The binder covers a patch of helix and loop on the putative RNase MJ1380 from Methanocaldococcus jannaschii, where nonpolar side chains lie among charged ones and a loop presents aromatic rings.

Target sequence: MSKRDVKAFLYDILESANDVIEFTKDIDYNEFINNKMIRYAVIRALEIIGEASRYINNDFREKFPNVPWKEMVGLRNILIHKYFGIDYILLWKIVKEDVPKIKKEVEIV

Starting minibinder, 89 residues: MEQVFREWHRIFDRFLQYVDDDVNGDEPEDDIESAFSMLSFSFKTSVEHAAAERPDGEIAEEDLAEMNRILEKYKRKYNEVMARRRARQ

Predicted complex (target, then binder):
């Protein structure tokens, strides 16, 4: 995997994380669950994070062990495997708590 | 903090029931593992955020112990569910 390929995947991760934060920065939980367009946009951004993370190989991941690579891949799997339908309480926690933490860790790569 | 733990018991229980109900093995094992890993990560983050909102600003020793007990409980259940799933394959 070339440095240029990894940089493109990292850019996709960071851009999508920034989108999640921007889309939800001025709303609360009640607004979130009542805004289908924002929820779909956030879900798509999380899917992009998970998909891009899948393409970052183990050799690169080992250089940055503080980044939660496996957990980031899981973002896609939690949402697309349709368990419980989409759990909006879980989705909100991921959006407001996990994504900012993930962004912080990925930024230093 | 009791409400956070109660909510995460529900989240873990429902996820593991979904995995256990996948009797045909349609979900790839690596996908299940990464999803469980993400749930465990999110649970820890949730506890940290709840503690930061309290007046003392710190995770109490008993809450940290309970968080770890819950993590161990669901790791054991995860291993049991995956063992049953593999036996059906």
């Amino acid at each position: 995997m070339s440095k240029r390929d990894v940089k493109a995947f990292l850019y996709d991760i960071l851009e999508s994380a920034n989108d999640v934060i921007e889309f939800t920065k001025d709303i609360d939980y009640n607004e979130f669950i009542n805004n289908k367009m924002i929820r779909y946009a956030v879900i798509r951004a999380l899917e992009i994070i998970g998909e891009a993370s899948r393409y970052i190989n183990n050799d690169f991941r080992e250089k940055f062990p503080n980044v939660p690579w496996k957990e980031m891949v899981g973002l896609r799997n939690i949402l697309i495997h349709k368990y419980f339908g989409i759990d909006y309480i879980l989705l909100w926690k991921i959006v407001k708590e996990d994504v900012p933490k993930i962004k912080k860790e990925v930024e230093i790569v | 903090m009791e409400q956070v733990f109660r909510e995460w018991h529900r989240i873990f229980d429902r996820f593991l029931q979904y995995v256990d109900d996948d009797v045909n093995g349609d979900e790839p094992e690596d996908d299940i593992e990464s999803a469980f890993s993400m749930l465990s990560f999110s649970f820890k983050t949730s506890v940290e955020h709840a503690a930061a909102e309290r007046p003392d600003g710190e995770i109490a020793e008993e809450d940290l112990a309970e968080m770890n007990r819950i993590l161990e409980k669901y790791k054991r259940k995860y291993n049991e569910v995956m063992a049953r799933r593999r036996a059906r394959q």

Every structure and outcome here comes from computation, with no affinity measured. Each candidate is compared with the baseline, the best design so far. Residues mentioned with numbers below 50 are the binder's, and the rest are the target's.

Binder Ser34 hydrogen-bonds to target Asn77, Ser42 and Thr45 bond to Asp98, and Arg14 has no steady partner. What consequence does R14I/S34Y/S42Y/T45N have for predicted binding?

Prediction: Binding becomes far weaker, and no reliable pose emerges. Tyrosines may not fit where the small serines sit, though no single swap can be blamed.

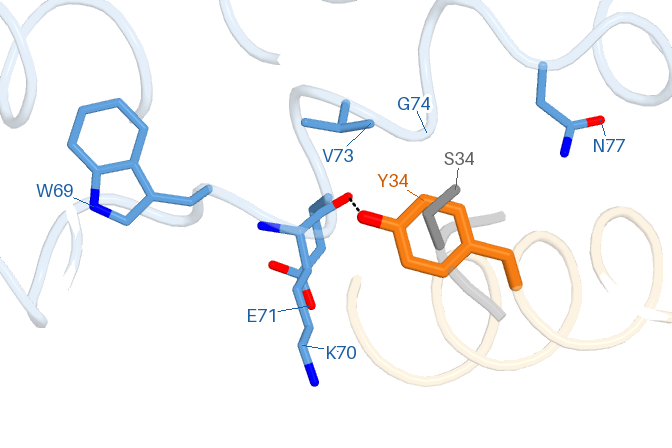
S34Y, with the old side chain gray, the new one orange, and target residues including Val73 and Asn77 blue. Each close-up shows one of several predicted models, with close polar atoms joined by dashes; only those that persist from model to model count as bonds in the text.

Binder Arg10 forms a salt bridge with Asp87, Ile11 grazes Leu90, and Met38 lies against Glu71, Gly74, Leu75, Ile78 and Asp98. Is modelled binding diminished in the R10H/I11M/R14F/M38Y candidate?

Prediction: Yes, it is diminished. Tyr38 adds Ile94 and a hydrogen bond to Asp98, while Met11 meets Leu90 and Phe14 meets Phe84. Losing the Arg10–Asp87 and Glu7–Lys93 salt bridges may outweigh these gains.

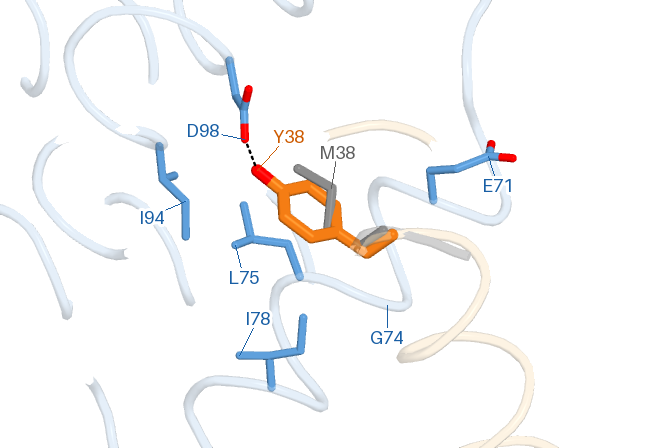
M38Y among target Gly74, Leu75, Ile78, Ile94 and Asp98.

Binder Trp8 rests on Leu90 and Lys93, Glu33 pairs with Lys70, and Ala35 only brushes Ile78. Would W8E/E33Q/A35L/M38F hurt the binder's predicted grip?

Prediction: No, binding should hold about steady, and the baseline stays. Glu8 pairs with Lys93, Leu35 packs against Ile78, and Phe38 reaches Ile94, perhaps offsetting the salt bridges lost at positions 7 and 33.

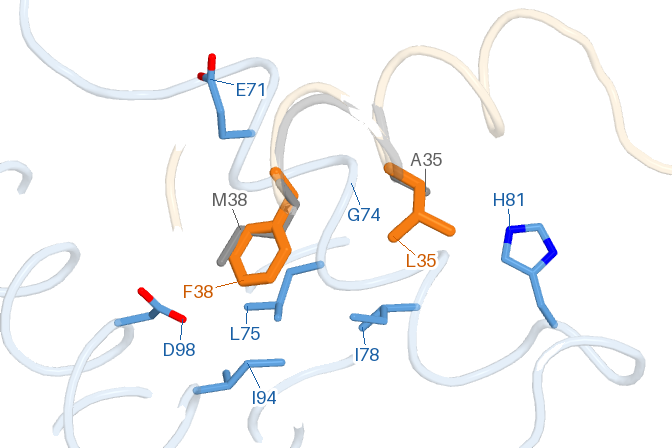
M38F and A35L near target Gly74, Ile78 and Ile94.

Binder Met38, Ser42 and Thr45 all contact target Asp98, while Arg14 is unengaged. What does R14A/M38Y/S42H/T45Y do to computed binding?

Prediction: Binding becomes much weaker, and the binder cannot be placed with confidence. Three rings on one helix face plausibly crowd the area around Asp98.

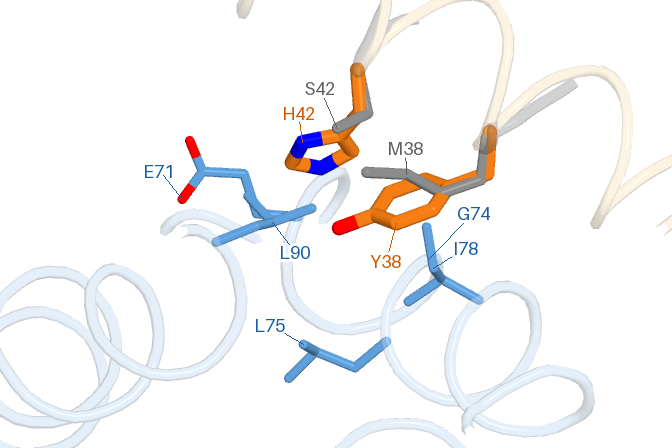
M38Y and S42H, with the old binder laid onto the new pose, near target Glu71, Leu75, Ile78 and Leu90.

Binder Phe41 sits against Pro68, Glu71, Asp98 and Lys101, and Thr45 touches Glu97 while bonding to Asp98. Is predicted binding diminished by F41W/T45N?

Prediction: No, it is enhanced, and this candidate becomes the baseline. The larger ring of Trp41 keeps the old contacts and extends to Ile102, while the Asn45 amide hydrogen-bonds to both Asp98 and Lys101. Either swap, or both, could account for the gain.

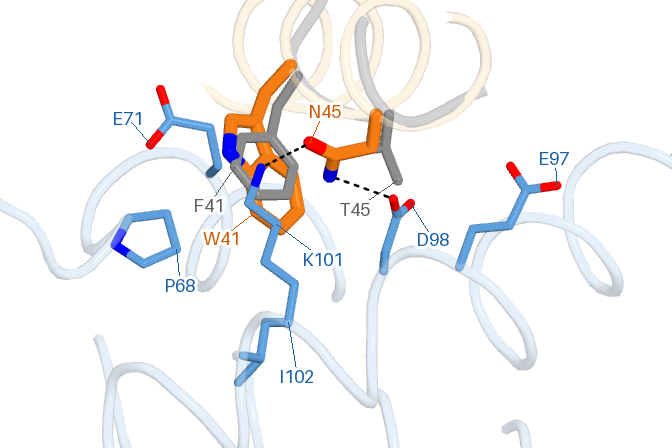
F41W and T45N with target Pro68, Asp98, Lys101 and Ile102.

Binder Trp41 now reaches from Pro68 across to Ile102, and Ser42 still bonds to Asp98. Would W41F/S42D hurt the modelled grip?

Prediction: Yes, it would weaken binding greatly, leaving no dependable pose. Asp42 probably puts a negative charge against Asp98 where a hydroxyl could donate a hydrogen bond, although the smaller ring at 41 may contribute.

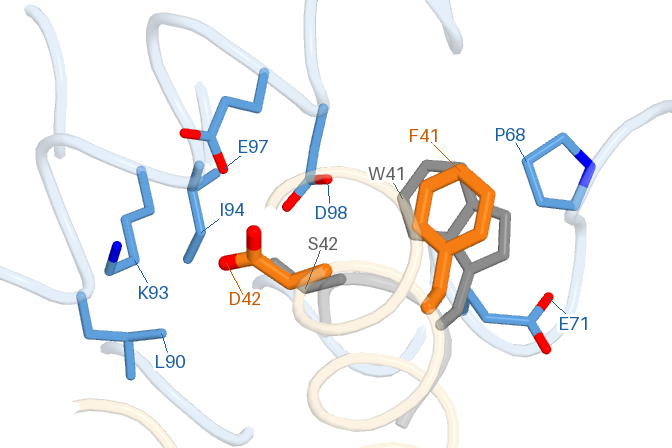
W41F and S42D near target Pro68, Glu71, Glu97 and Asp98.

Asp26 lies in a binder loop and makes no lasting contact with the target. What consequence is D26E expected to have for binding?

Prediction: Essentially none, and the baseline is retained. Glu26 keeps the same charge and likewise finds no partner, which probably explains the indifference.

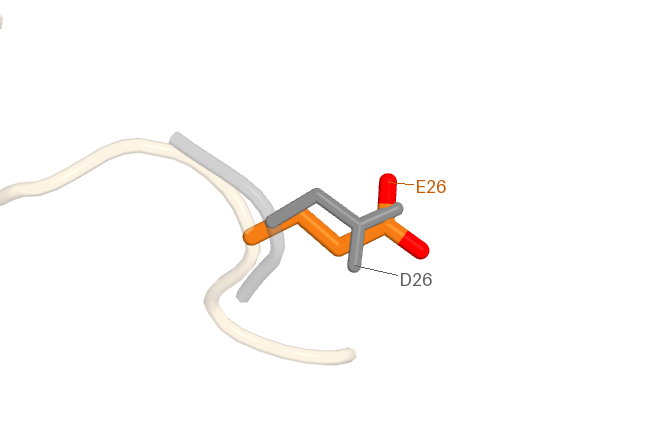
D26E, with no target residue close enough to be drawn.

Binder loop residues Asp26 and Glu27 lack steady partners. Ser37 touches Lys70 and bonds to Glu71, and Met38 lies over Gly74 and its neighbors, now including Ile94. Is computed binding diminished in the D26E/E27I/S37A/M38L candidate?

Prediction: No, it is slightly enhanced, and all four swaps carry forward. Ile27 reaches His81, Ala37 keeps Lys70 but gives up the hydrogen bond, and Leu38 keeps its site apart from Ile94. The new loop packing may supply the gain, but it is not tested alone.

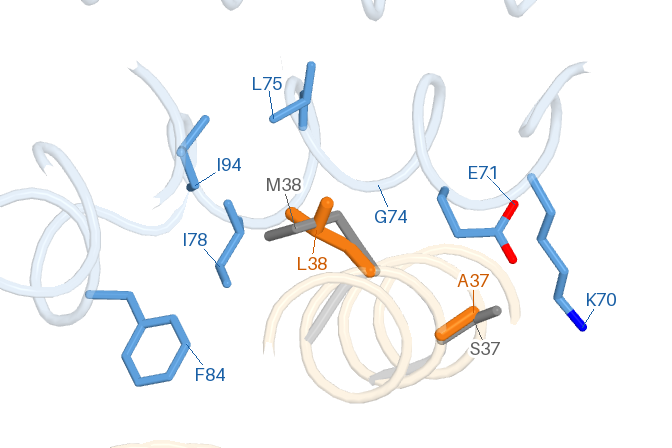
M38L and S37A beside target Lys70, Glu71, Gly74, Leu75 and Ile78.

Glu33, on the binder's second helix, forms a salt bridge with target Lys70. Would E33Q loosen the predicted grip?

Prediction: No, binding should stay about level, and Glu33 is kept. Neutral Gln33 hardly reaches Lys70, but binder Asp31 gains a salt bridge to Arg76. The original pair seems either dispensable or compensated for.

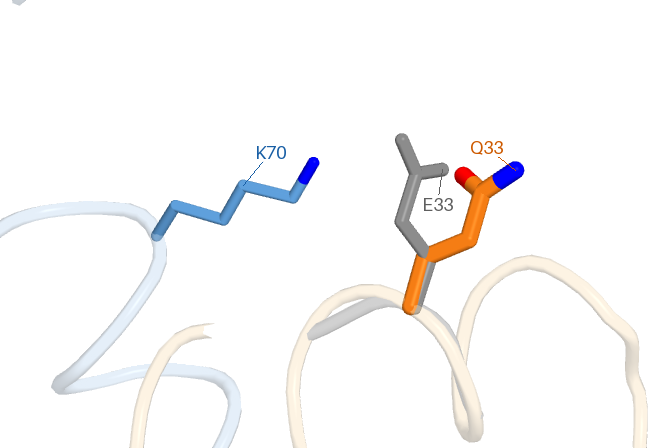
E33Q next to target Lys70.

Tyr18, on the binder's first helix, leans on His81 and Tyr83 in the target's loop. How does Y18S affect modelled binding?

Prediction: Binding becomes slightly stronger, and Ser18 joins the baseline. It hydrogen-bonds to the Tyr83 backbone and touches Phe84, as binder Val19 and Ile27 now do too. Removing the bulky ring probably lets the target's loop settle closer.

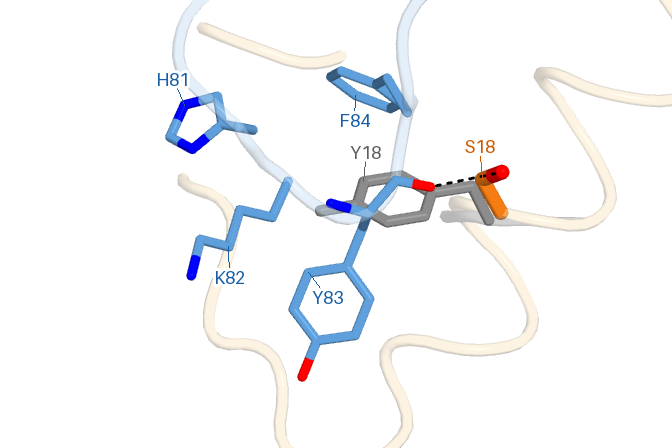
Y18S with target His81, Lys82, Tyr83 and Phe84.

Binder Glu7 pairs with Lys93, Ser18 bonds to the Tyr83 backbone, Ala37 touches Lys70, and Ser46 bonds to Glu97. Is predicted binding diminished in the E7Y/S18V/A37Q/S46M candidate?

Prediction: Yes, severely. Tyr7 turns to Asp87, Ile89 and Leu90, Val18 keeps only Phe84, Gln37 adds Glu71, and Met46 lies against Lys93. These contacts apparently cannot replace the salt bridge and the serine hydrogen bonds, though each swap's share is unknown.

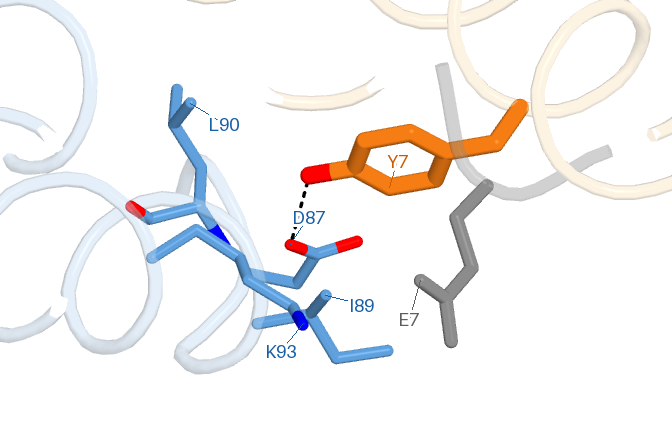
E7Y near target Asp87, Ile89, Leu90 and Lys93.

Binder Ser18 and Ile27 hold the target's aromatic loop, Leu38 covers Gly74, and Trp41 contacts Asp98 and Lys101 among others. Would S18A/I27M/L38M/W41F hurt the computed grip?

Prediction: Yes, it would weaken binding. Ala18 cannot make the side-chain hydrogen bond, Met27 misses His81, and Phe41 loses Asp98 and Lys101, while Met38 adds Asp98. Any of the losses might be responsible.

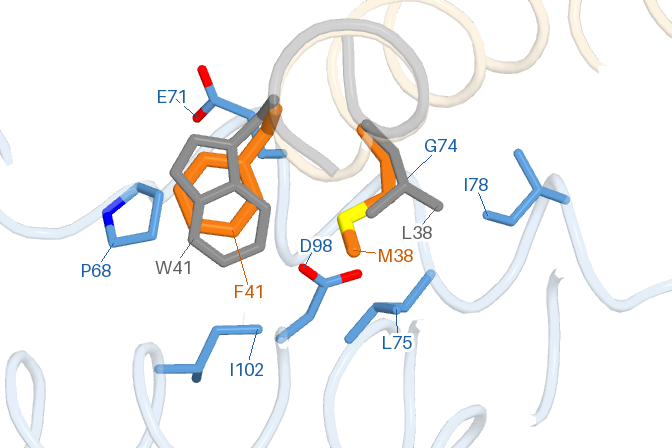
L38M and W41F with target Pro68, Glu71, Gly74, Asp98 and Ile102.

Binder Leu38 nestles against Glu71, Gly74, Leu75 and Ile78. What consequence does L38M alone have for predicted binding?

Prediction: None to speak of, so leucine stays. Met38 covers the same residues plus Ile94. Both nonpolar side chains seem to fit, which suggests that the previous candidate's decline involves its other swaps.

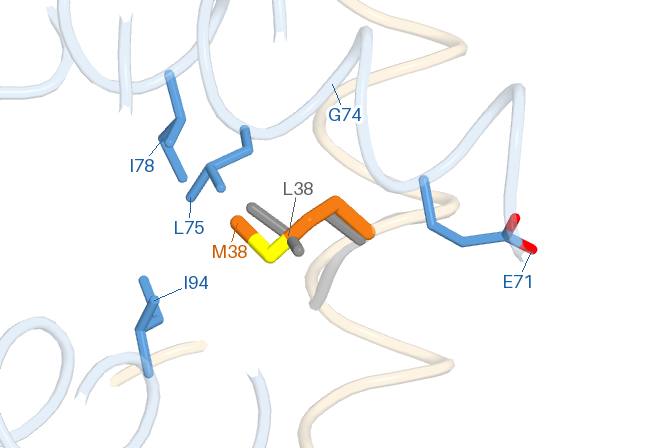
L38M among target Glu71, Gly74, Leu75, Ile78 and Ile94.

Binder Trp8 rests on Leu90 and Lys93, Ser18 bonds to the Tyr83 backbone, Ile27 touches His81, Tyr83 and Phe84, and Ser42 bonds to Asp98. Is modelled binding diminished by W8Y/S18A/I27E/S42T?

Prediction: Yes, it is diminished. Tyr8 loses Leu90, Glu27 retains only His81, and Ala18 and Thr42 touch their partners without hydrogen bonding. Thinner nonpolar packing and the missing bonds may share the blame.

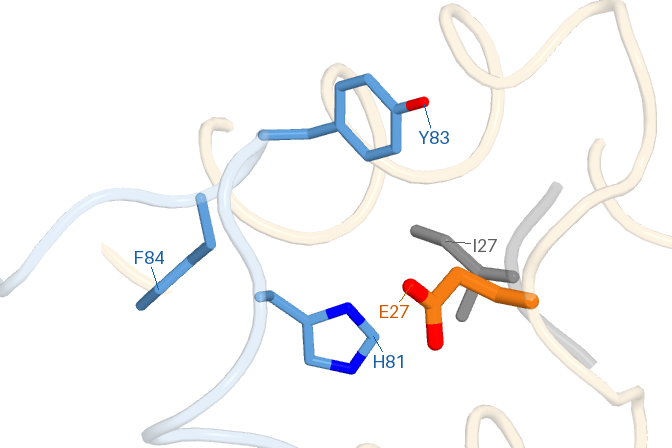
I27E beside target His81, Tyr83 and Phe84.

The best design overall carries Y18S/D26E/E27I/S37A/M38L/F41W/T45N and is predicted to bind far better than the start.

Its sequence: MEQVFREWHRIFDRFLQSVDDDVNGEIPEDDIESAFALLSWSFKNSVEHAAAERPDGEIAEEDLAEMNRILEKYKRKYNEVMARRRARQ

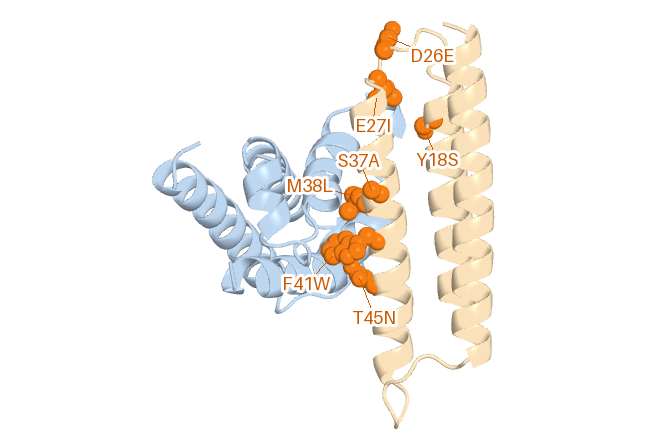
The whole final complex, with the target pale blue, the binder pale orange, and side chains that differ from the start as orange spheres.

What, then, does this target want from a binder? Along the second helix, the predictions favor tryptophan at 41 together with asparagine at 45, which pack from Pro68 to Ile102 and hydrogen-bond to Asp98 and Lys101. They also favor a small hydrogen-bond donor, serine, at 42 facing Asp98, and leucine or methionine at 38 over Gly74. At the target's aromatic loop, serine is preferred to tyrosine at 18, and the best design supplies nonpolar isoleucine at 27. It also keeps Glu7 and Trp8 against Lys93, and Ser34 against Asn77.

The conservative swaps at binder positions 26 and 33 make little predicted difference. The predictions argue against bulk or negative charge at 42 and against giving up the serine hydrogen bonds at 18, 34 and 46, with the caution that these warnings all come from candidates carrying several swaps.